# Minibinder designs against POP5

The target was ribonuclease P/MRP protein subunit POP5 from Tubulinosematidae.

Target sequence: MVRIKFRYIGIKYSFDTLTKYNINNKTFLDIITNHIKIEHGEIGVSKLTDFQITDNYPNNNIILFRVGRESKETILKILNQIKVLNGKKCDFSILGVSGAIRNVKNKILKHLKNN

Starting binder: SLMSFIKRILKEYADSKYDFLILYIRYKKGGKISYVNVLAEKDHDNGVYRPLEIIISDKPLSKEELIKIWSKDHDIPEEELKKAKVINLEYEEN

The predicted pose of the binder on its target:
Amino acid sequence: MVRIKFRYIGIKYSFDTLTKYNINNKTFLDIITNHIKIEHGEIGVSKLTDFQITDNYPNNNIILFRVGRESKETILKILNQIKVLNGKKCDFSILGVSGAIRNVKNKILKHLKNN
Amino acid sequence: SLMSFIKRILKEYADSKYDFLILYIRYKKGGKISYVNVLAEKDHDNGVYRPLEIIISDKPLSKEELIKIWSKDHDIPEEELKKAKVINLEYEEN
């Protein structure tokens, strides 16, 4: 019996700048794949399966995406390590992680109500 | 591919009212038969079904067995999963 599990991840990003920057879906994918390629080579990139951005909330700097379970820890470590993008200081924080998208959306809604 | 087939079926049922779909797929590849079971949850904001898990087995699993596994692993009440729409499918790949 083989079990294939998915993980939905909600993240919030910020830049240390007065100018608001939004990360669109293509840019986010490029950031993740390029960082994996630099750290783990093409073998690491080939292991990034089932990646899909499900929602993007540009007004709140929030992205919700899915990965295969085996990719979850790698993605979370990469996001924690990225502190500069395009020469600008940045930060990614994790709002929630779950196998069920409703649980992550509930955490995003809670975050939006408290901020 | 199997993943492309699953994606196509979930799109086909996107207008369904059920909170959950269970795909029960008899999968044939290279003369070998396996049973592919997909749990998907309705993403009401986007009007699509999102997968939670795929279980592939050499033997058929009952709906009751799947519900027990998935209820425990995803913290979903069994009564919610019992209401899922079950879709029986066959898929063959070389």

All structures and shifts in binding were predicted by computation, and none was checked by measurement.

## The helices and strand 3

The Met3Trp+Ile69Leu design showed essentially unchanged predicted binding. In binder helix 1, Met3 had no stable partner, whereas tryptophan lay against target Phe6. In helix 2, leucine firmed up Ile69's faint contact with target Arg3. The added packing brought no evident benefit, and the starting design remained the running best.

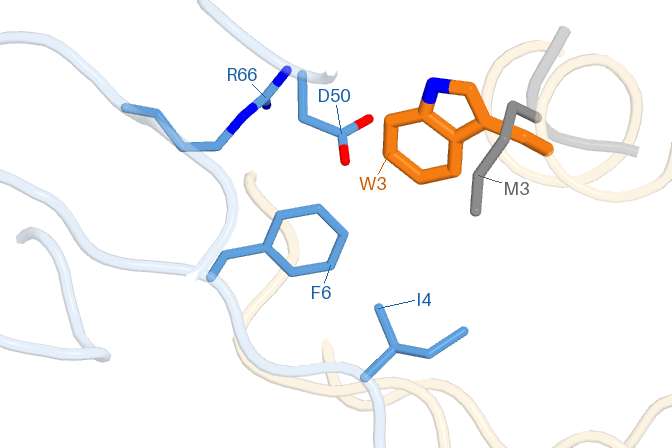
Met3Trp near target Phe6 and Asp50, with the old side chain gray, the new one orange and target residues blue. Here and below, any dashes link polar atoms that lie close in one sampled model; the text follows the consensus of the predictions, so the two can differ.

Leu52Phe+Glu80Gln seemed to hurt binding in the prediction. On binder strand 3, phenylalanine kept Leu52's backbone hydrogen bond to target Phe6 and its packing against Gly99 and Ala100. In helix 3, neutral glutamine gave up Glu80's salt bridge to target Arg102. That loss was the likelier cause, although the bulkier ring could also have contributed.

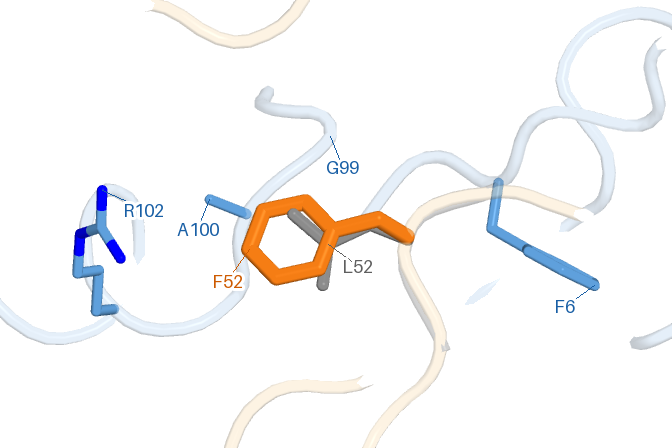
Leu52Phe beside target Phe6, Gly99 and Ala100.

## Strands 2 and 3 and the acidic loop

Met3Gly+Glu41Ala+Asp43Ala was a large loss for predicted binding. On binder strand 2, Glu41 and Asp43 had formed salt bridges with target Arg102 and Lys105, respectively. The new design could not be placed reliably on the target. Removing two acids from a basic patch plausibly explained this, though glycine may also have loosened helix 1.

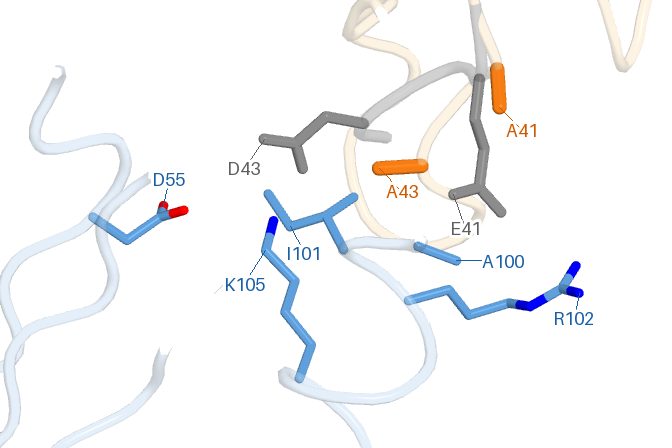
Asp43Ala and Glu41Ala facing target Asp55, Arg102 and Lys105.

With Glu41Trp+Asp45Tyr+Ile56Tyr in place, the binder was expected to bind far more loosely, and no dependable complex emerged. Aromatic rings replaced the acids that had paired with target Arg102 and, from the binder's loop, Lys105. Binder Ile56 had bonded to target Val2 through its backbone, which tyrosine could in principle also do, so suspicion fell mainly on the lost charges.

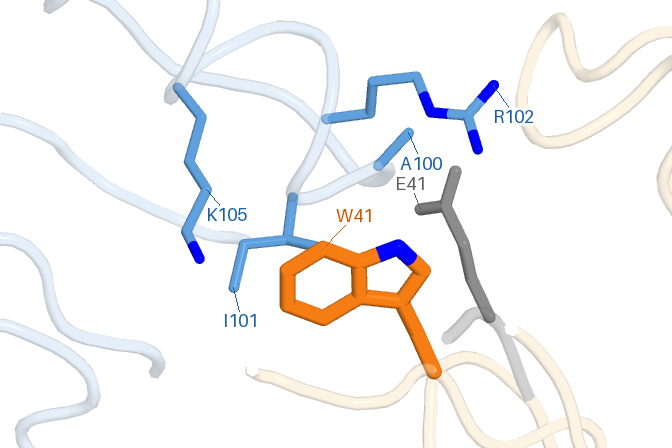
Glu41Trp near target Ile101, Arg102 and Lys105.

The Glu41Gln+Arg50Gly design showed sharply reduced predicted binding, with no trustworthy bound structure. Glutamine preserved Glu41's size but not its charge opposite target Arg102. On strand 3, binder Arg50 had rested against target Tyr8, Thr54 and Ile101. Glycine offered no side chain to cover them and may have weakened the strand as well.

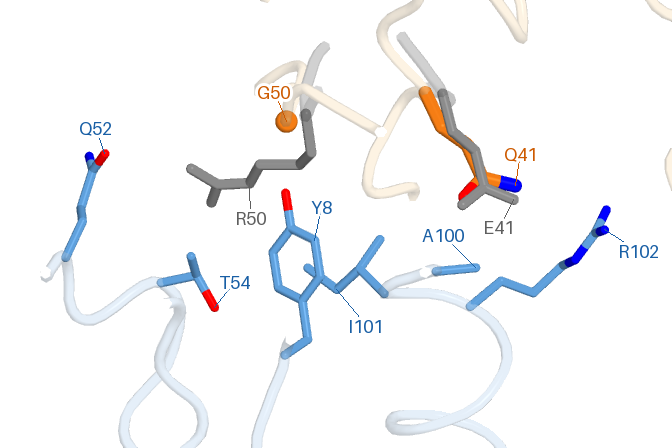
Glu41Gln and Arg50Gly with target Tyr8, Thr54, Ile101 and Arg102.

Met3Leu+Pro51Ile+Ile54Ala appeared to hurt modelled binding badly. Binder position 3 still lacked a lasting contact, and Ile51 reproduced proline's contacts with target Phe6 and Tyr8. Further along strand 3, Ala54 kept the backbone bond to target Ile4 but lost isoleucine's packing against Ile4 and Phe6. Uncovering that hydrophobic surface may have outweighed a new hydrogen bond between binder His74 and target Asn103.

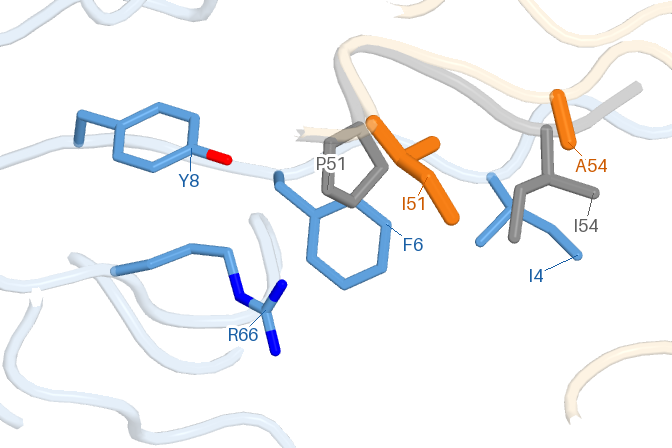
Ile54Ala and Pro51Ile along target Ile4, Phe6 and Tyr8.

Asp45Asn+Arg50Tyr+Glu53Ile amounted to a heavy predicted loss and left the binder's placement uncertain. Two salt bridges lost their acids: binder Asp45 had paired with target Lys105, and Glu53, on strand 3, with target Arg3. A rigid ring also replaced the flexible arginine over target Tyr8, Thr54 and Ile101. These effects could not be separated.

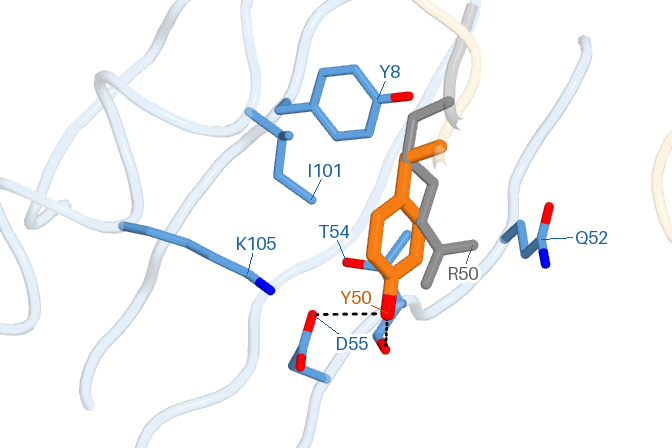
Arg50Tyr near target Tyr8, Thr54 and Ile101.

With Met3Arg+Pro51Met in place, the binder was predicted to bind more tightly. Binder Arg3 reached from helix 1 to form a salt bridge with target Asp50, where methionine had found no partner. Binder Met51 retained proline's packing against target Phe6 and its backbone hydrogen bond to Tyr8. The new charge pair, a residue better suited to a strand, or both may have helped. This design became the running best, and both changes were carried forward.

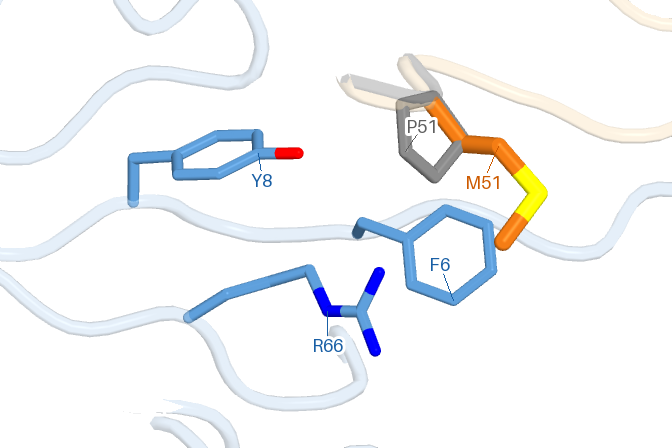
Pro51Met beside target Phe6, Tyr8 and Arg66.

The Glu41Arg+Met51Leu+Glu53Asp design showed much weaker computed binding and no reliable complex. Arginine put a positive charge where binder Glu41 had paired with target Arg102, suggesting repulsion. Aspartate shortened the acid that had reached target Arg3 and lain along Lys5. Any effect of leucine, replacing the methionine against target Phe6, was obscured.

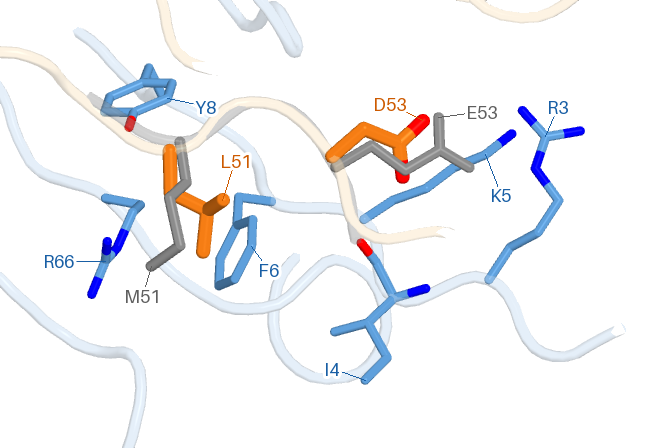
Glu53Asp and Met51Leu, overlaid on the earlier design's pose, with target Arg3, Lys5, Phe6 and Tyr8.

Asp45Tyr+Arg50Leu seemed very damaging to predicted binding, and the new contacts could not be established. The binder's loop again lost an acid facing target Lys105. Leucine, although hydrophobic, may have been a poor match for the surface that arginine had covered across target Tyr8, Thr54 and Ile101.

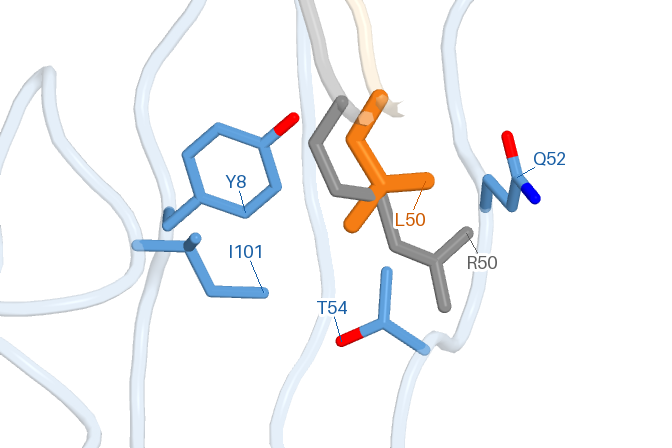
Arg50Leu opposite target Tyr8, Thr54 and Ile101.

Ala14Glu+Arg50His made little difference to predicted binding, and the running best stood. Binder loop position 14 had no stable target contact with either residue. Histidine covered the same three target residues as arginine, suggesting that position 50 served more for packing than for charge. Elsewhere, binder Asp43 gained packing against target Lys105, while binder Glu41, Asn46 and Leu52 lost hydrogen bonds.

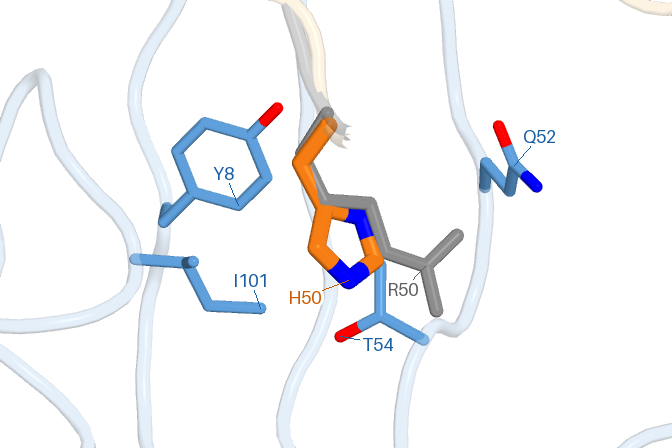
Arg50His with target Tyr8, Gln52, Thr54 and Ile101.

Carrying Glu41Asn+Leu61Phe, the binder was expected to bind about as before, and neither change was kept. Asparagine lost the salt bridge to target Arg102 but still lay against it, and hydrogen-bonded to its backbone instead of Ile101's. In a binder loop, Phe61 settled against target Met1, which leucine had only grazed. Binder Phe20 and Asp43 also gained packing against target Arg102 and Ile101, respectively. The charge at position 41 thus looked dispensable here, perhaps because other contacts compensated.

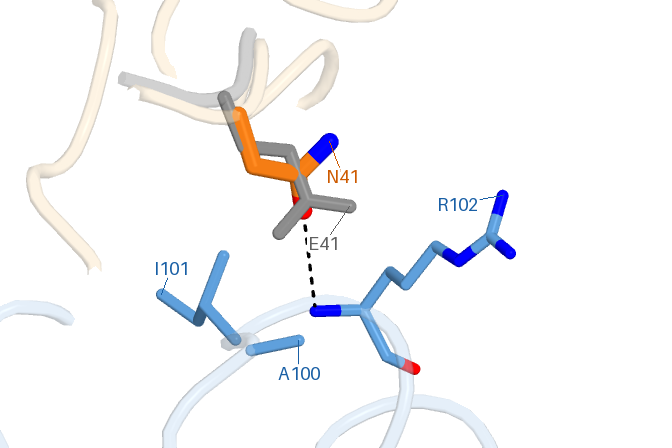
Glu41Asn beside target Ala100, Ile101 and Arg102.

The Asn46Lys+Arg50His+Ile76Val design showed reduced predicted binding. Lysine turned the binder loop's hydrogen bond to target Asp55 into a salt bridge, and histidine retained arginine's packing partners. In another loop, Val76 brushed target Ala100 instead of Arg102. Binder Asp19 and Phe20 gained contacts with target Arg102, while binder Leu52 came away from target Gly99. These mostly favorable contacts did not explain the decline.

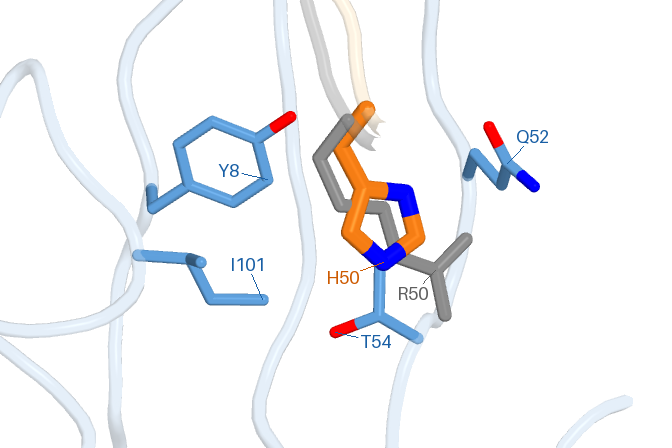
Arg50His near target Tyr8, Thr54 and Ile101.

Asp43Ala+Met51Tyr appeared to hurt computed binding severely, leaving no convincing bound arrangement. Alanine removed binder Asp43's unfavorable proximity to the like charge of target Asp55, but also its salt bridge to Lys105, possibly a poor trade. Tyrosine may additionally have crowded the spot where methionine had met target Phe6.

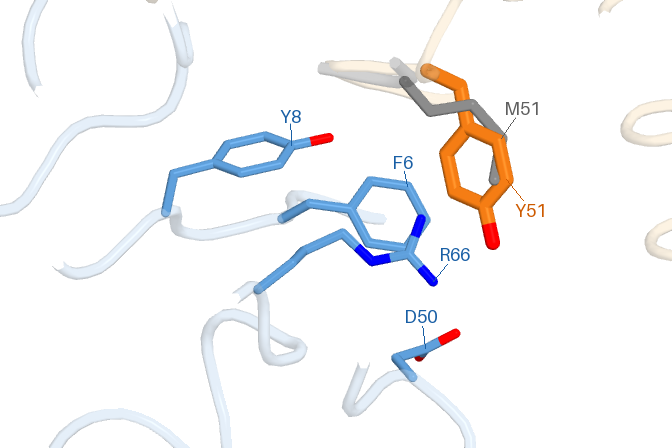
Met51Tyr, overlaid on the earlier design's pose, near target Phe6, Tyr8, Asp50 and Arg66.

Glu41Gln+Met51Ile+Glu53Leu was a large setback for predicted binding. Binder Gln41 kept the hydrogen bond to target Ile101's backbone, Ile51 kept methionine's contacts, and Leu53 still touched target Lys5. However, target Arg102 lost its salt bridges to binder positions 41 and 80, and target Arg3 lost the one to position 53. Some new packing elsewhere, including binder Leu61 against target Met1, apparently could not replace those charge pairs.

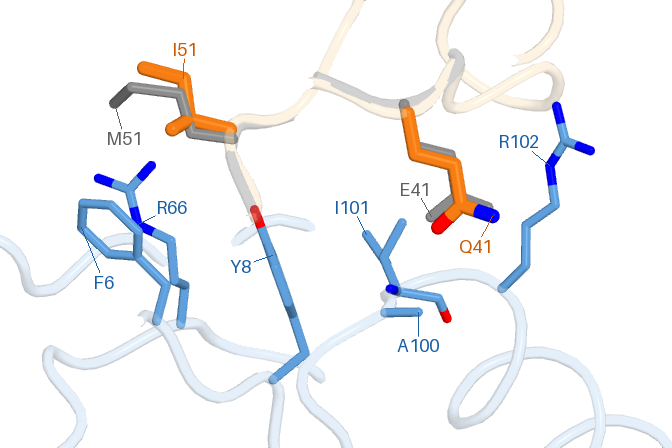
Glu41Gln and Met51Ile with target Phe6, Tyr8, Ile101 and Arg102.

## Helix 2 and the neighboring strands

With Met51Leu+His74Leu+Ile76Val in place, the binder was predicted to hold the target more tightly. Binder Leu51 preserved the contacts with target Phe6 and Tyr8. In helix 2, His74 had only skimmed target Gly99 and Asn103, whereas leucine packed against Gly99 and made a backbone hydrogen bond to Asn103. Binder Val76 remained peripheral.

Elsewhere, binder Asp19 and Phe20 engaged target Arg102, and binder Glu41 packed against target Ile101, although binder Leu52 and Ile54 each lost some packing. A nonpolar side chain plausibly suited the exposed surface at the target's glycine, but no change was tested alone. All three were carried forward in the new running best.

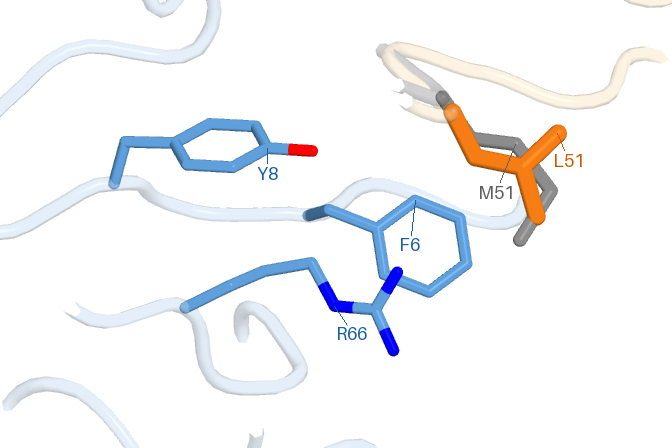
Met51Leu beside target Phe6, Tyr8 and Arg66.

The Arg3Ile+Arg50Thr+Leu74Phe design showed weaker modelled binding. Isoleucine gave up the salt bridge to target Asp50, and threonine touched target Tyr8 and Ile101 instead of Thr54 and Ile101. Phenylalanine stayed against target Gly99, but its backbone hydrogen bond moved from Asn103 to Arg102, which lost its contacts with binder Asp19 and Phe20. The broken charge pairs may have mattered, despite a new one between binder Glu53 and target Lys5.

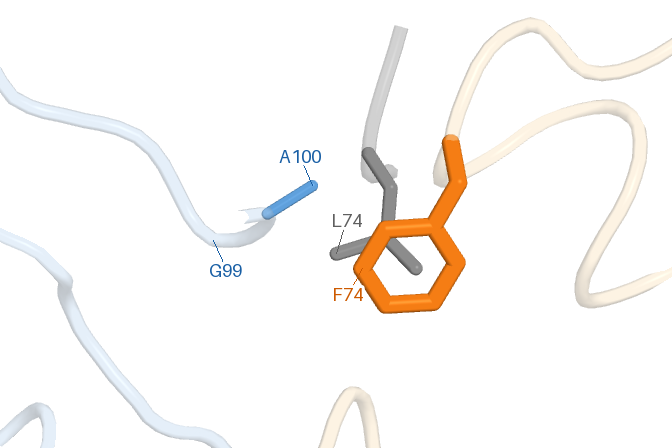
Leu74Phe next to target Gly99 and Ala100.

Glu41His+Leu52Asn+Ile54Leu seemed to weaken binding in the prediction. Histidine packed against target Tyr8, Ala100 and Ile101 but let go of Arg102, as did binder Asp19 and Phe20. Asparagine traded Leu52's packing against target Tyr8 and Ala100 for a hydrogen bond to the Gly99 backbone. Binder Leu54 kept its hold on target Ile4 and added Phe6, apparently too little to offset these losses.

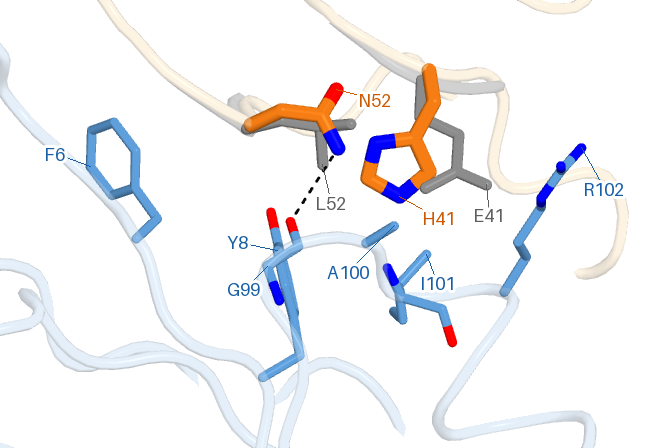
Leu52Asn and Glu41His among target Tyr8, Gly99, Ala100, Ile101 and Arg102.

Glu53Phe+Asp73His was a major predicted loss, and no reliable complex was obtained. Binder Glu53 had formed a salt bridge with target Arg3, while Asp73 in helix 2 had bridged both target Arg3 and Lys5. Replacing both acids with rings probably left this basic patch without charge partners.

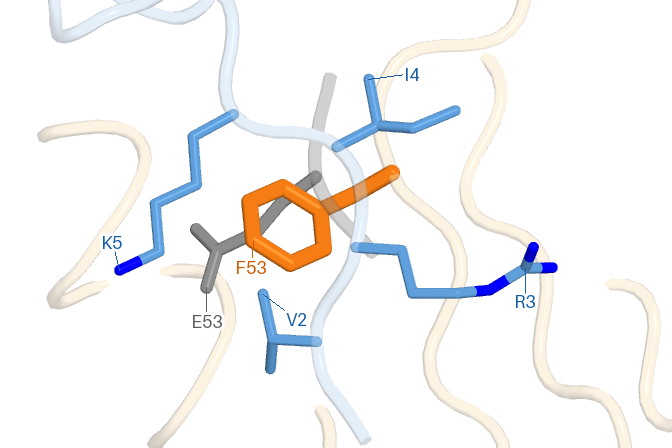
Glu53Phe near target Val2, Arg3, Ile4 and Lys5.

## The whole interface

The best design overall was Met3Arg+Pro51Leu+His74Leu+Ile76Val relative to the start, and it was predicted to bind far better than the starting binder, with a confidently modelled interface.

Final binder: SLRSFIKRILKEYADSKYDFLILYIRYKKGGKISYVNVLAEKDHDNGVYRLLEIIISDKPLSKEELIKIWSKDLDVPEEELKKAKVINLEYEEN

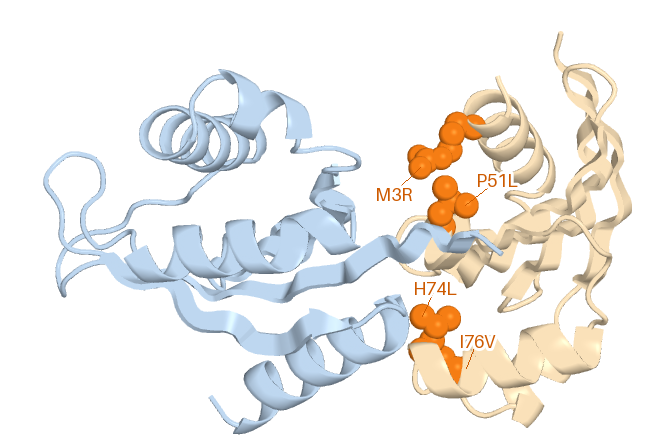
The final complex, with the target pale blue, the binder pale orange and side chains that differ from the start as orange spheres.

The predictions favored a binder whose strand 3 paired with the target's first strand, with backbone bonds from binder positions 51, 52, 54 and 56 to target Tyr8, Phe6, Ile4 and Val2. Medium-sized nonpolar side chains suited this stretch: leucine or methionine at 51, leucine at 52 and isoleucine at 54. Binder position 50 covered target Thr54 and Ile101 with arginine, and histidine was tolerated in one of two designs. Binder Arg3 opposite target Asp50 and binder Leu74 against target Gly99 each accompanied a predicted gain, though neither was isolated.

Around that strand, the predictions favored acids facing the target's basic residues: binder Asp19, Glu41 and Glu80 for target Arg102, binder Asp43 and Asp45 for target Lys105, and binder Glu53 and Asp73 for the target's Arg3 and Lys5 patch. Every design that altered binder Asp43, Asp45 or Glu53 fared far worse, always alongside other changes. At position 41, only the design with asparagine held level. The predictions argued against removing several of these acids together, replacing them with aromatic or basic residues, or cutting binder positions 50 and 54 down to very small side chains.